# A Basic Strand and Its Neighbouring Helix: A Nanobody Against SUMO

The most distinctive feature of this site is an arginine in a strand of the target, engaged by the binder through both its backbone and its charge. Around it lie further basic residues and a few hydrophobic ones, divided between strands and a helix. The target is a small ubiquitin-related modifier (SUMO) from Pentapetalae, possibly one domain of a longer protein. SUMO proteins are attached to other proteins and alter their behaviour.

The structures here are models, and every statement about better or worse binding comes from computed interface scores, not from experiment.

Target sequence: MSGLTNQEEDKKPADQSAHINLKVKGQDGNEVFFRIKRSTQLKKLMNAYCDRQSVELNSIAFLFDGRRLRGEQTPDEVSLSFSLSICVK

Starting nanobody sequence: QVQLVESGGGSVQAGGSLRLSCAASGSILSFHIVGWFRQAPGKEREGVAALDIRDDIEYYANSVKGRFTVSLDNAKNTVYLQMNSLKPEDTALYYCAAARRKLGNPDDPKAYDYWGQGTQVTVSA

This is the structural model for those sequences.
């Protein structure tokens, strides 16, 4: 559940510590923006990106800081904020 | 039949904030995903943000990232779009839409089965 439901939704949110903004940048320069929990396995992000771009997951690699990410990893395991680079193989 | 009703639109100065509501006549949790779209005069309807309720993924267009936030209030059976730092180019008729299945492309309006009638947002310079 990404949002909090209560009578105080106008207050300073605490959810920034639990969620992370993610930018996925393709080699063509297109940028896609997601927000997920830091505990979410990256495979959900990878599948969401591939479905949206109509590409096969096994035809691309997701890179962070030059290193390939794995679907079992979470944002917590790799960093609080990052840009992903796509490399078609 | 489930109906979606948007509310919260209005006029605001640039830099202001508005919160749009998408209320469902049935259970909002019966949907896999709720998306927000907008259409300005003379332009095509474009995806703005979406909340995949089942997978807990939030999607945002480049033009609104960091300014807009989607959220779910289960107690009120409502999905919200919080719009901060509004710009004149955000002026449009805003729609919520929903589907009961996972979508491959949350930005594609043809993929959504349920639509609201829209609420107008006007941002003056």
């Amino acid at each position: 559940m990404s949002g909090l439901t209560n009578q105080e939704e106008d207050k300073k949110p605490a959810d920034q510590s639990a969620h992370i903004n993610l930018k996925v940048k393709g080699q063509d320069g297109n940028e896609v923006f997601f927000r997920i929990k830091r505990s979410t396995q990256l495979k959900k992000l990878m599948n969401a990106y591939c479905d949206r771009q109509s590409v096969e997951l096994n035809s691309i690699a997701f890179l962070f800081d030059g290193r390939r990410l794995r679907g079992e990893q979470t944002p917590d395991e790799v960093s609080l904020s990052f840009s992903l680079s796509i490399c078609v193989k | 039949q489930v109906q979606l009703v948007e509310s919260g639109g209005g006029s605001v100065q640039a830099g202001g904030s508005l919160r749009l509501s998408c209320a469902a006549s049935g259970s909002i949790l019966s949907f896999h995903i709720v998306g927000w779209f907008r259409q300005a005069p003379g332009k095509e309807r474009e995806g703005v943000a979406a909340l995949d309720i089942r997978d807990d993924i939030e999607y945002y267009a480049n033009s609104v990232k960091g300014r807009f936030t989607v959220s779910l209030d289960n107690a009120k059976n409502t999905v919200y779009l919080q719009m901060n730092s509004l710009k004149p180019e955000d002026t449009a008729l805003y729609y919520c839409a929903a589907a009961r299945r996972k979508l491959g492309n949350p930005d594609d309006p043809k993929a959504y089965d349920y639509w609201g009638q829209g609420t107008q947002v006007t941002v003056s310079a």

Numbering runs sequentially along each chain as shown, not by an antibody scheme. The strand arginine is Arg35 of the target. In the starting model, binder Glu58 in CDR2 paired with it backbone to backbone and formed a salt bridge. Nearby, binder Asp56 bridged target Lys37, while binder Ile57 and Tyr59 covered hydrophobic surface. From CDR3, binder Gly104 and Asp107 both engaged Arg52 on the target's helix. This design was the first baseline.

## Trial 1: Ile57Thr

As a result of the Ile57Thr substitution in CDR2, affinity toward the target was predicted to be largely lost. The baseline was kept. Ile57 had rested against target Ile36 and Lys44; with Thr57 the model gave no binding arrangement that could be trusted. Threonine is smaller and more polar, which probably suited this partly hydrophobic patch less well.

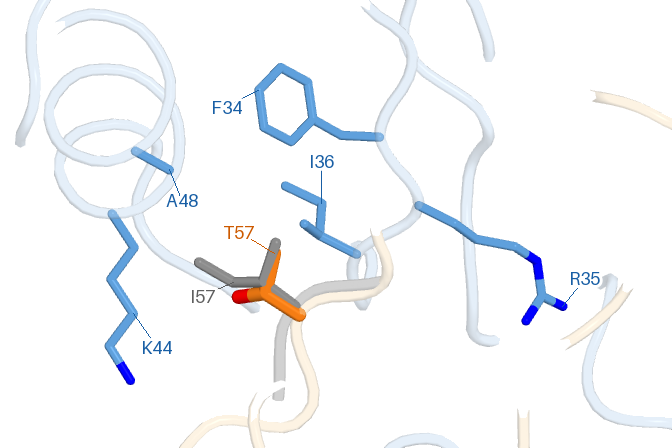
Close-up of Ile57Thr laid onto the earlier design's pose, with the old side chain gray, the new one orange, and target residues Phe34, Arg35, Ile36, Lys44 and Ala48 blue. In every panel, a dashed line is a polar contact in that particular model; a bond that most other predictions lack is treated as absent in the text.

## Trial 2: Asn105Phe

Here Asn105Phe, in CDR3, was examined. Predicted binding to the target was greatly diminished by it, and the baseline stood. Asn105 had made only marginal contact with target Arg52, and no reliable pose emerged for Phe105. So slight a contact does not explain so large a loss; perhaps the bulkier aromatic ring was poorly accommodated.

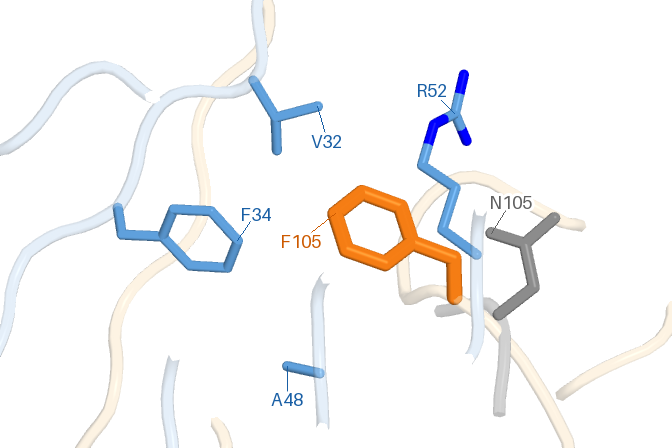
Close-up of Asn105Phe, with target residues Val32, Phe34, Ala48 and Arg52.

## Trial 3: Ile33Thr

The Ile33Thr variant, altered in CDR1, probably bound about as strongly as the baseline, by the computed ranking. It was not carried forward. Neither Ile33 nor Thr33 had a lasting contact with the target, so a change from a hydrophobic to a polar side chain had little at the interface to disturb.

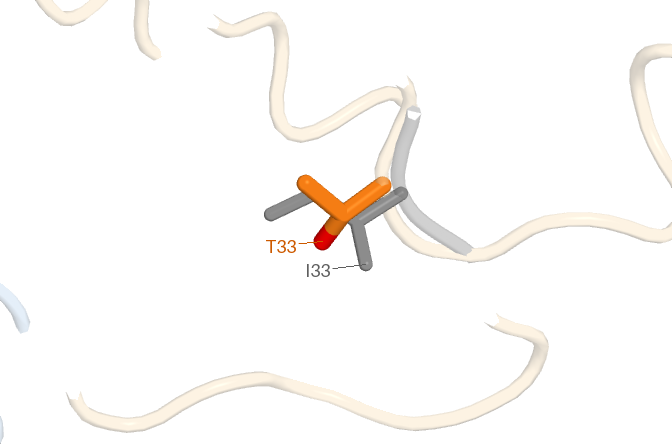
Close-up of Ile33Thr, where no target residue is close enough to be drawn.

## Trial 4: Asn105Gln

Variant Asn105Gln on the binder; predicted affinity decreased greatly relative to the baseline, which was retained. Glutamine keeps the amide of asparagine but is longer. The original residue only grazed target Arg52, and the new one yielded no dependable pose. The contacts leave the result largely unexplained, though extra size was common to both replacements tried here, Phe105 and Gln105.

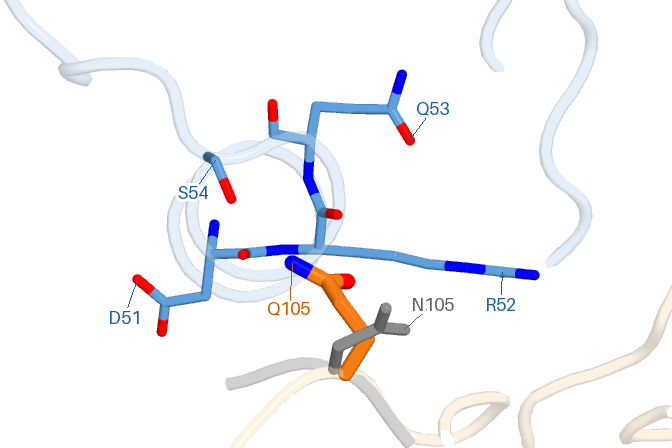
Close-up of Asn105Gln laid onto the earlier design's pose, with target residues Asp51, Arg52, Gln53 and Ser54.

## Trial 5: Asp107Arg

As a result of Asp107Arg in CDR3, affinity toward the target was predicted to be largely lost, and the baseline did not change. Asp107 had formed a salt bridge with target Arg52. Arginine reversed the charge, likely replacing attraction with repulsion, and the model no longer placed the binder with confidence.

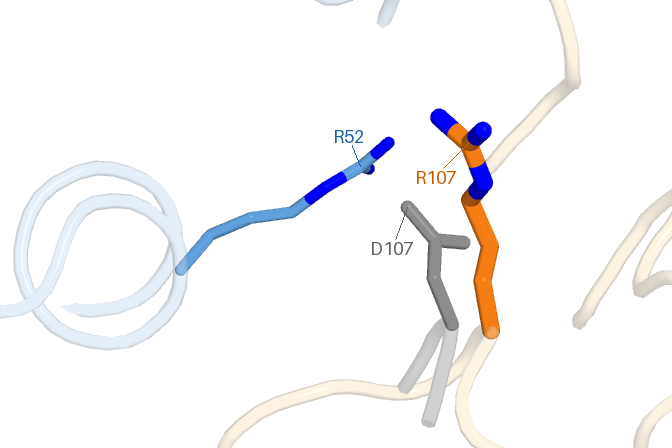
Close-up of Asp107Arg, with target residue Arg52.

## Trial 6: Asp56Met

Here Asp56Met, in CDR2, was examined. Predicted binding to the target was plainly diminished by it, so the baseline remained. Asp56 had formed a salt bridge with target Lys37. Methionine is uncharged and could not have replaced that bridge, which probably contributed to the loss; its own contacts could not be read from an uncertain pose.

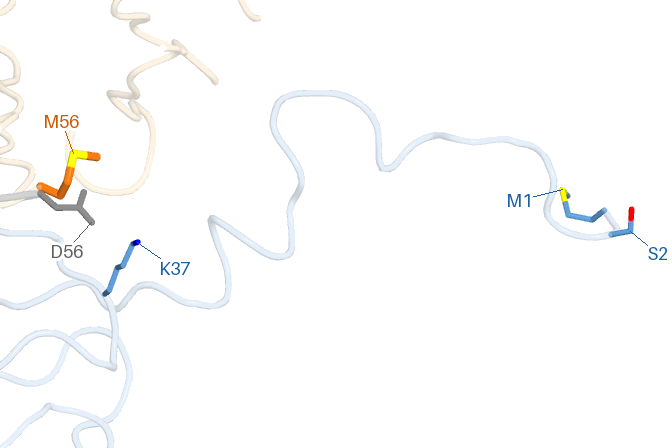
Close-up of Asp56Met, with target residues Met1, Ser2 and Lys37.

## Trial 7: Asp56Val

The Asp56Val variant probably bound much less strongly than the baseline, according to the computed ranking, and was set aside. The salt bridge from Asp56 to target Lys37 was again at stake. Valine, like methionine, has no charge to offer the lysine, a likely reason for the decline. No trustworthy pose was available to show what Val56 did instead.

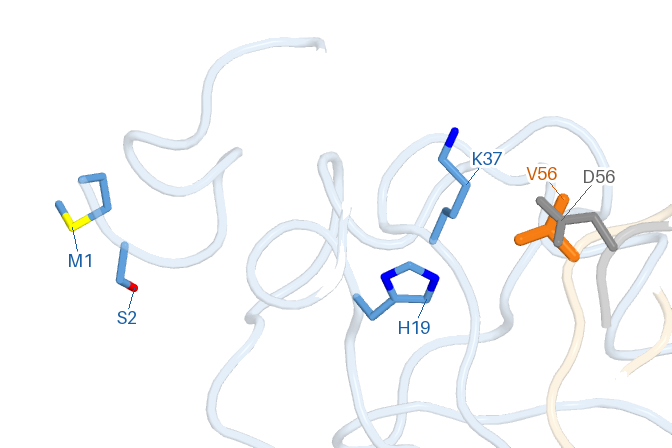
Close-up of Asp56Val, with target residues Met1, Ser2, His19 and Lys37.

## Trial 8: Gly104Ser

Variant Gly104Ser on the binder; predicted affinity decreased greatly relative to the baseline, which was kept. Gly104, in CDR3, had paired backbone to backbone with target Arg52. Serine adds only a small side chain, yet the model could not settle on a pose. There may have been little room for any side chain at this point.

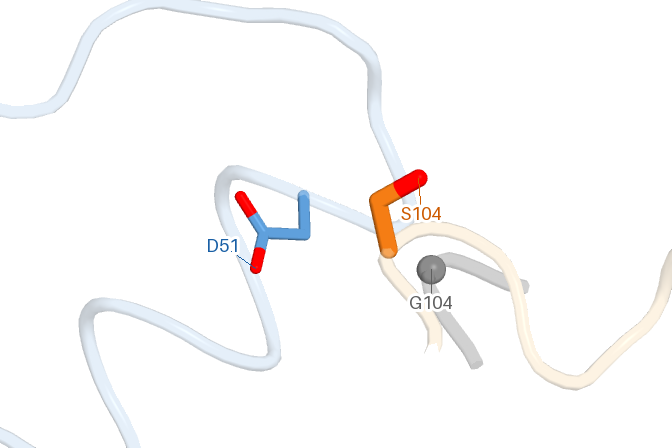
Close-up of Gly104Ser, with target residue Asp51.

## Trial 9: Glu58Lys

As a result of Glu58Lys in CDR2, affinity toward the target was predicted to be largely lost, and the baseline stood. Glu58 had met target Arg35 in three ways: backbone pairing, side-chain contact and a salt bridge. Lysine set a positive charge against a positive charge, which probably undermined the last of these. The resulting pose was too uncertain to interpret.

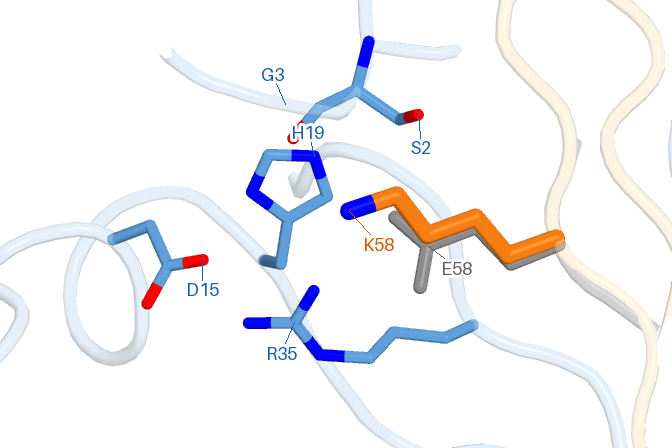
Close-up of Glu58Lys laid onto the earlier design's pose, with target residues Ser2, Gly3, Asp15, His19 and Arg35.

## Trial 10: Asp56Thr

Here Asp56Thr was examined. Predicted binding to the target was plainly diminished by it, and the baseline was unchanged. Threonine is polar but uncharged, so it could not have maintained the salt bridge that Asp56 made with target Lys37. Polarity alone apparently did not compensate, although the model offered no firm pose for Thr56.

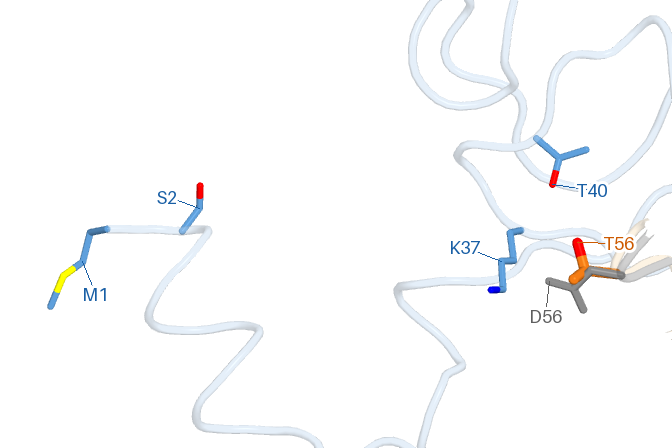
Close-up of Asp56Thr, with target residues Met1, Ser2, Lys37 and Thr40.

## Trial 11: Glu58Asp

The Glu58Asp variant probably bound less strongly than the baseline, by a plain margin in the computed ranking, and was not adopted. Aspartate keeps the negative charge that Glu58 had directed at target Arg35, but on a shorter side chain. That lost length is a plausible reason for the decline, though the new pose was not firm enough to confirm it.

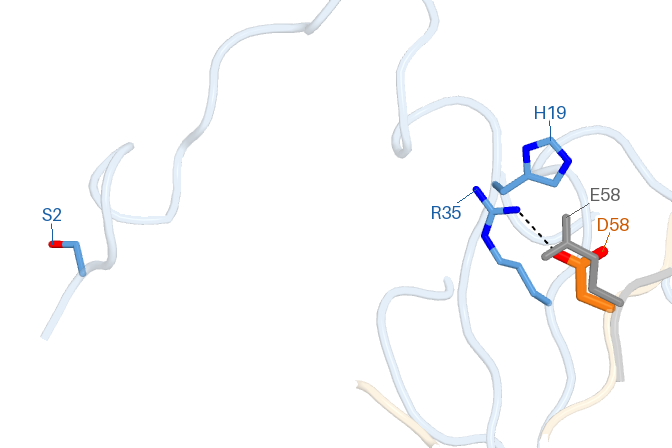
Close-up of Glu58Asp, with target residues Ser2, His19 and Arg35.

## Trial 12: Asp56Glu

Variant Asp56Glu on the binder; predicted affinity increased plainly relative to the baseline. This substitution was carried forward, making the Glu56 design the new baseline. Both Asp56 and Glu56 formed a salt bridge with target Lys37. Glutamate preserved the charge on a longer side chain, which may have suited the lysine better.

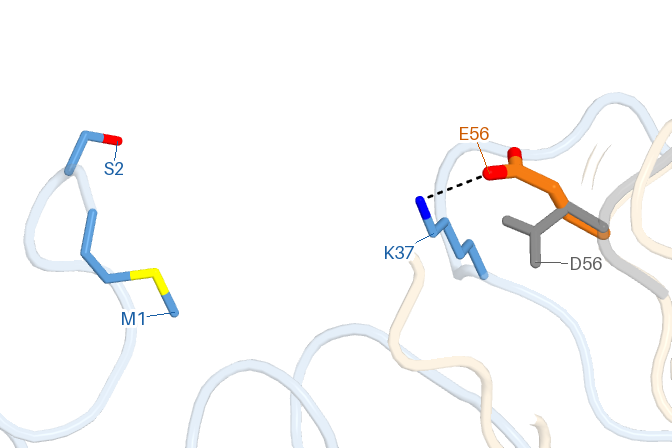
Close-up of Asp56Glu, with target residues Met1, Ser2 and Lys37.

## Trial 13: Asp108Leu

As a result of Asp108Leu in CDR3, affinity toward the target was predicted to be gained by a large margin. It was carried forward, so the baseline now held Glu56 and Leu108. Neither Asp108 nor Leu108 had a lasting target contact; the changes lay elsewhere. Binder Tyr59 came to rest on target Arg52, the Tyr60 backbone hydrogen-bonded to Arg52, and Lys102 formed a salt bridge with target Asp51. Gly104 lost its backbone pairing with Arg52. The effect was presumably indirect, but the contacts do not show how Leu108 produced it.

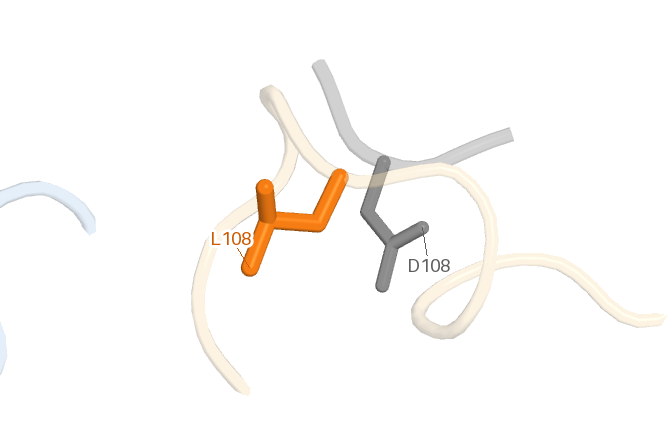
Close-up of Asp108Leu, where no target residue is close enough to be drawn.

## Trial 14: Gly104Asn

Here Gly104Asn was examined. Predicted binding to the target was greatly diminished by it, and the baseline was kept. Gly104 had only brushed target Asp51, whereas Asn104 lay firmly against it. Meanwhile, binder Asp55 lost its contact with target Lys44, and Tyr59 and the Tyr60 backbone lost theirs with Arg52. The added bulk probably cost more than its local contact returned.

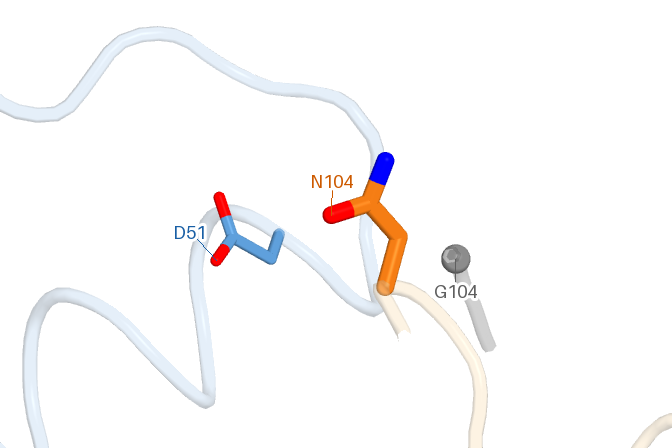
Close-up of Gly104Asn, the old binder laid onto the new pose, with target residue Asp51.

## Trial 15: Pro106Gly

The Pro106Gly variant probably bound much less strongly than the baseline, by the computed ranking, and was dropped. Pro106, in CDR3, had made slight contact with target Arg52; the Gly106 backbone hydrogen-bonded to it. However, the Tyr60 backbone lost its own hydrogen bond to Arg52, and Asp107 no longer lay against that residue. Glycine's greater flexibility may have loosened the loop.

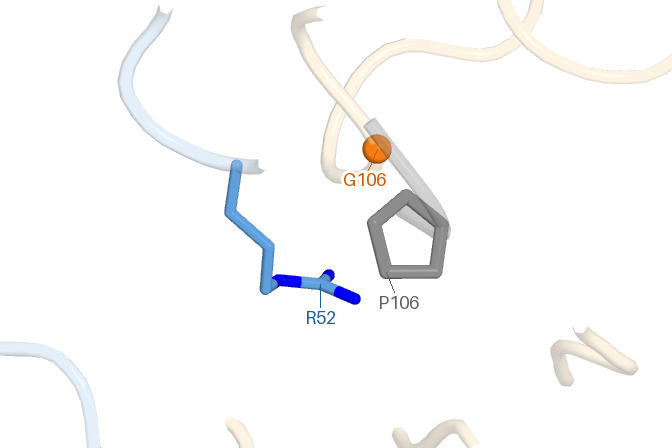
Close-up of Pro106Gly, with target residue Arg52.

## Trial 16: Tyr59Glu

Variant Tyr59Glu on the binder; predicted affinity decreased greatly relative to the baseline, which remained in place. Tyr59, in CDR2, had covered target Phe34, Ala48 and Arg52. Glu59 still touched Phe34 and gained a salt bridge with Arg52, but lost Ala48. Contacts from Asp55 to Lys44, the Tyr60 backbone to Arg52, and Lys102 to Asp51 also disappeared. One new charge pair probably could not replace the broad aromatic surface.

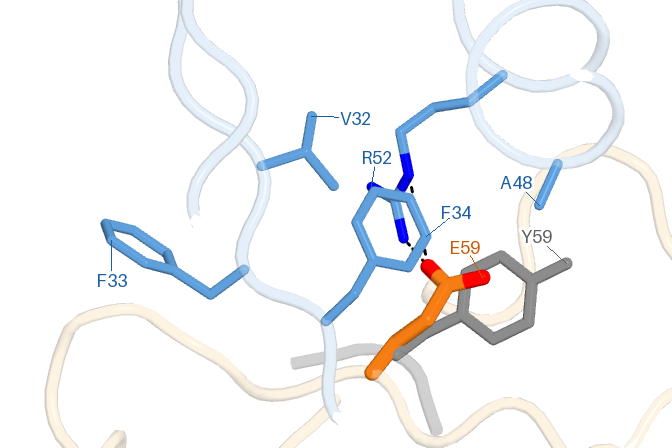
Close-up of Tyr59Glu, with target residues Val32, Phe33, Phe34, Ala48 and Arg52.

## Trial 17: Asp107Tyr

As a result of Asp107Tyr, affinity toward the target was predicted to be largely lost, and the baseline was retained. Asp107 had both lain against target Arg52 and formed a salt bridge with it. Tyrosine is bulky and lacks the negative charge, so loss of the bridge is a likely cause. No secure pose was found for Tyr107.

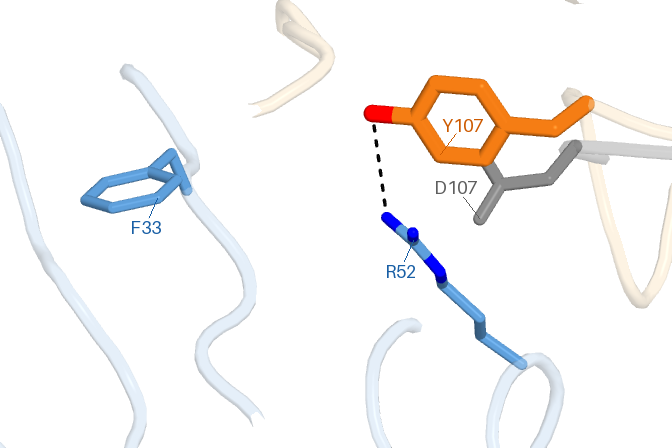
Close-up of Asp107Tyr, with target residues Phe33 and Arg52.

## The Resulting Design

The best design overall was the one reached in trial 13, carrying Asp56Glu and Asp108Leu. Its predicted binding was far better than that of the starting nanobody, and its modelled interface was confident.

Final nanobody sequence: QVQLVESGGGSVQAGGSLRLSCAASGSILSFHIVGWFRQAPGKEREGVAALDIRDEIEYYANSVKGRFTVSLDNAKNTVYLQMNSLKPEDTALYYCAAARRKLGNPDLPKAYDYWGQGTQVTVSA

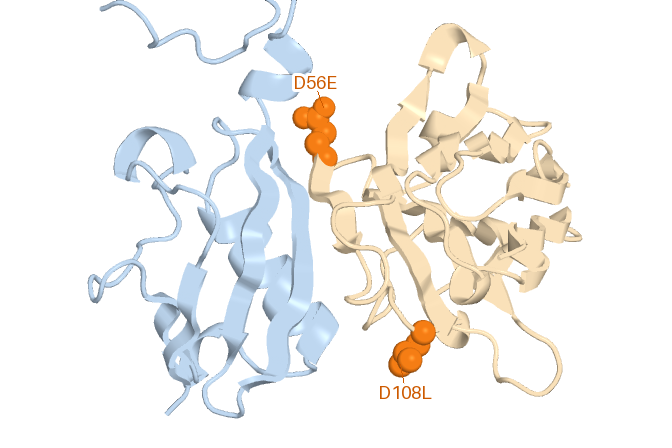
The whole final complex, with the target pale blue, the binder pale orange, and the side chains that differ from the start shown as orange spheres.

## What This Target Wants from a Binder

The predictions favor acidic side chains facing the target's basic residues, with length matched to position. Opposite Lys37, binder position 56 favored glutamate over aspartate, and both over the uncharged residues tried. Opposite Arg35, position 58 favored glutamate; shortening it or reversing its charge was unfavorable. Opposite Arg52, position 107 favored aspartate over arginine or tyrosine.

Between these charges, the predictions favor hydrophobic and aromatic cover. Ile57 met Phe34, Ile36, Lys44 and Ala48 in the final model, and Tyr59 spanned Phe34, Ala48 and Arg52. A polar threonine at 57 or a charged glutamate at 59 should be avoided.

CDR3 appeared sensitive to small changes. The predictions favor glycine at 104, asparagine at 105 and proline at 106 over every alternative tried. In the final model, the Asn105 side chain hydrogen-bonded to the backbone of Arg52. Leucine at 108 was strongly favored over aspartate, but without direct target contact, so its lesson may belong to this loop and not to the target. Position 33, also away from the interface, tolerated threonine with little predicted effect.

Other contacts, including Lys102 with Asp51 and framework residues Tyr60, Asn62 and Lys65 with Phe33, were never tested by substitution, so their importance remains open.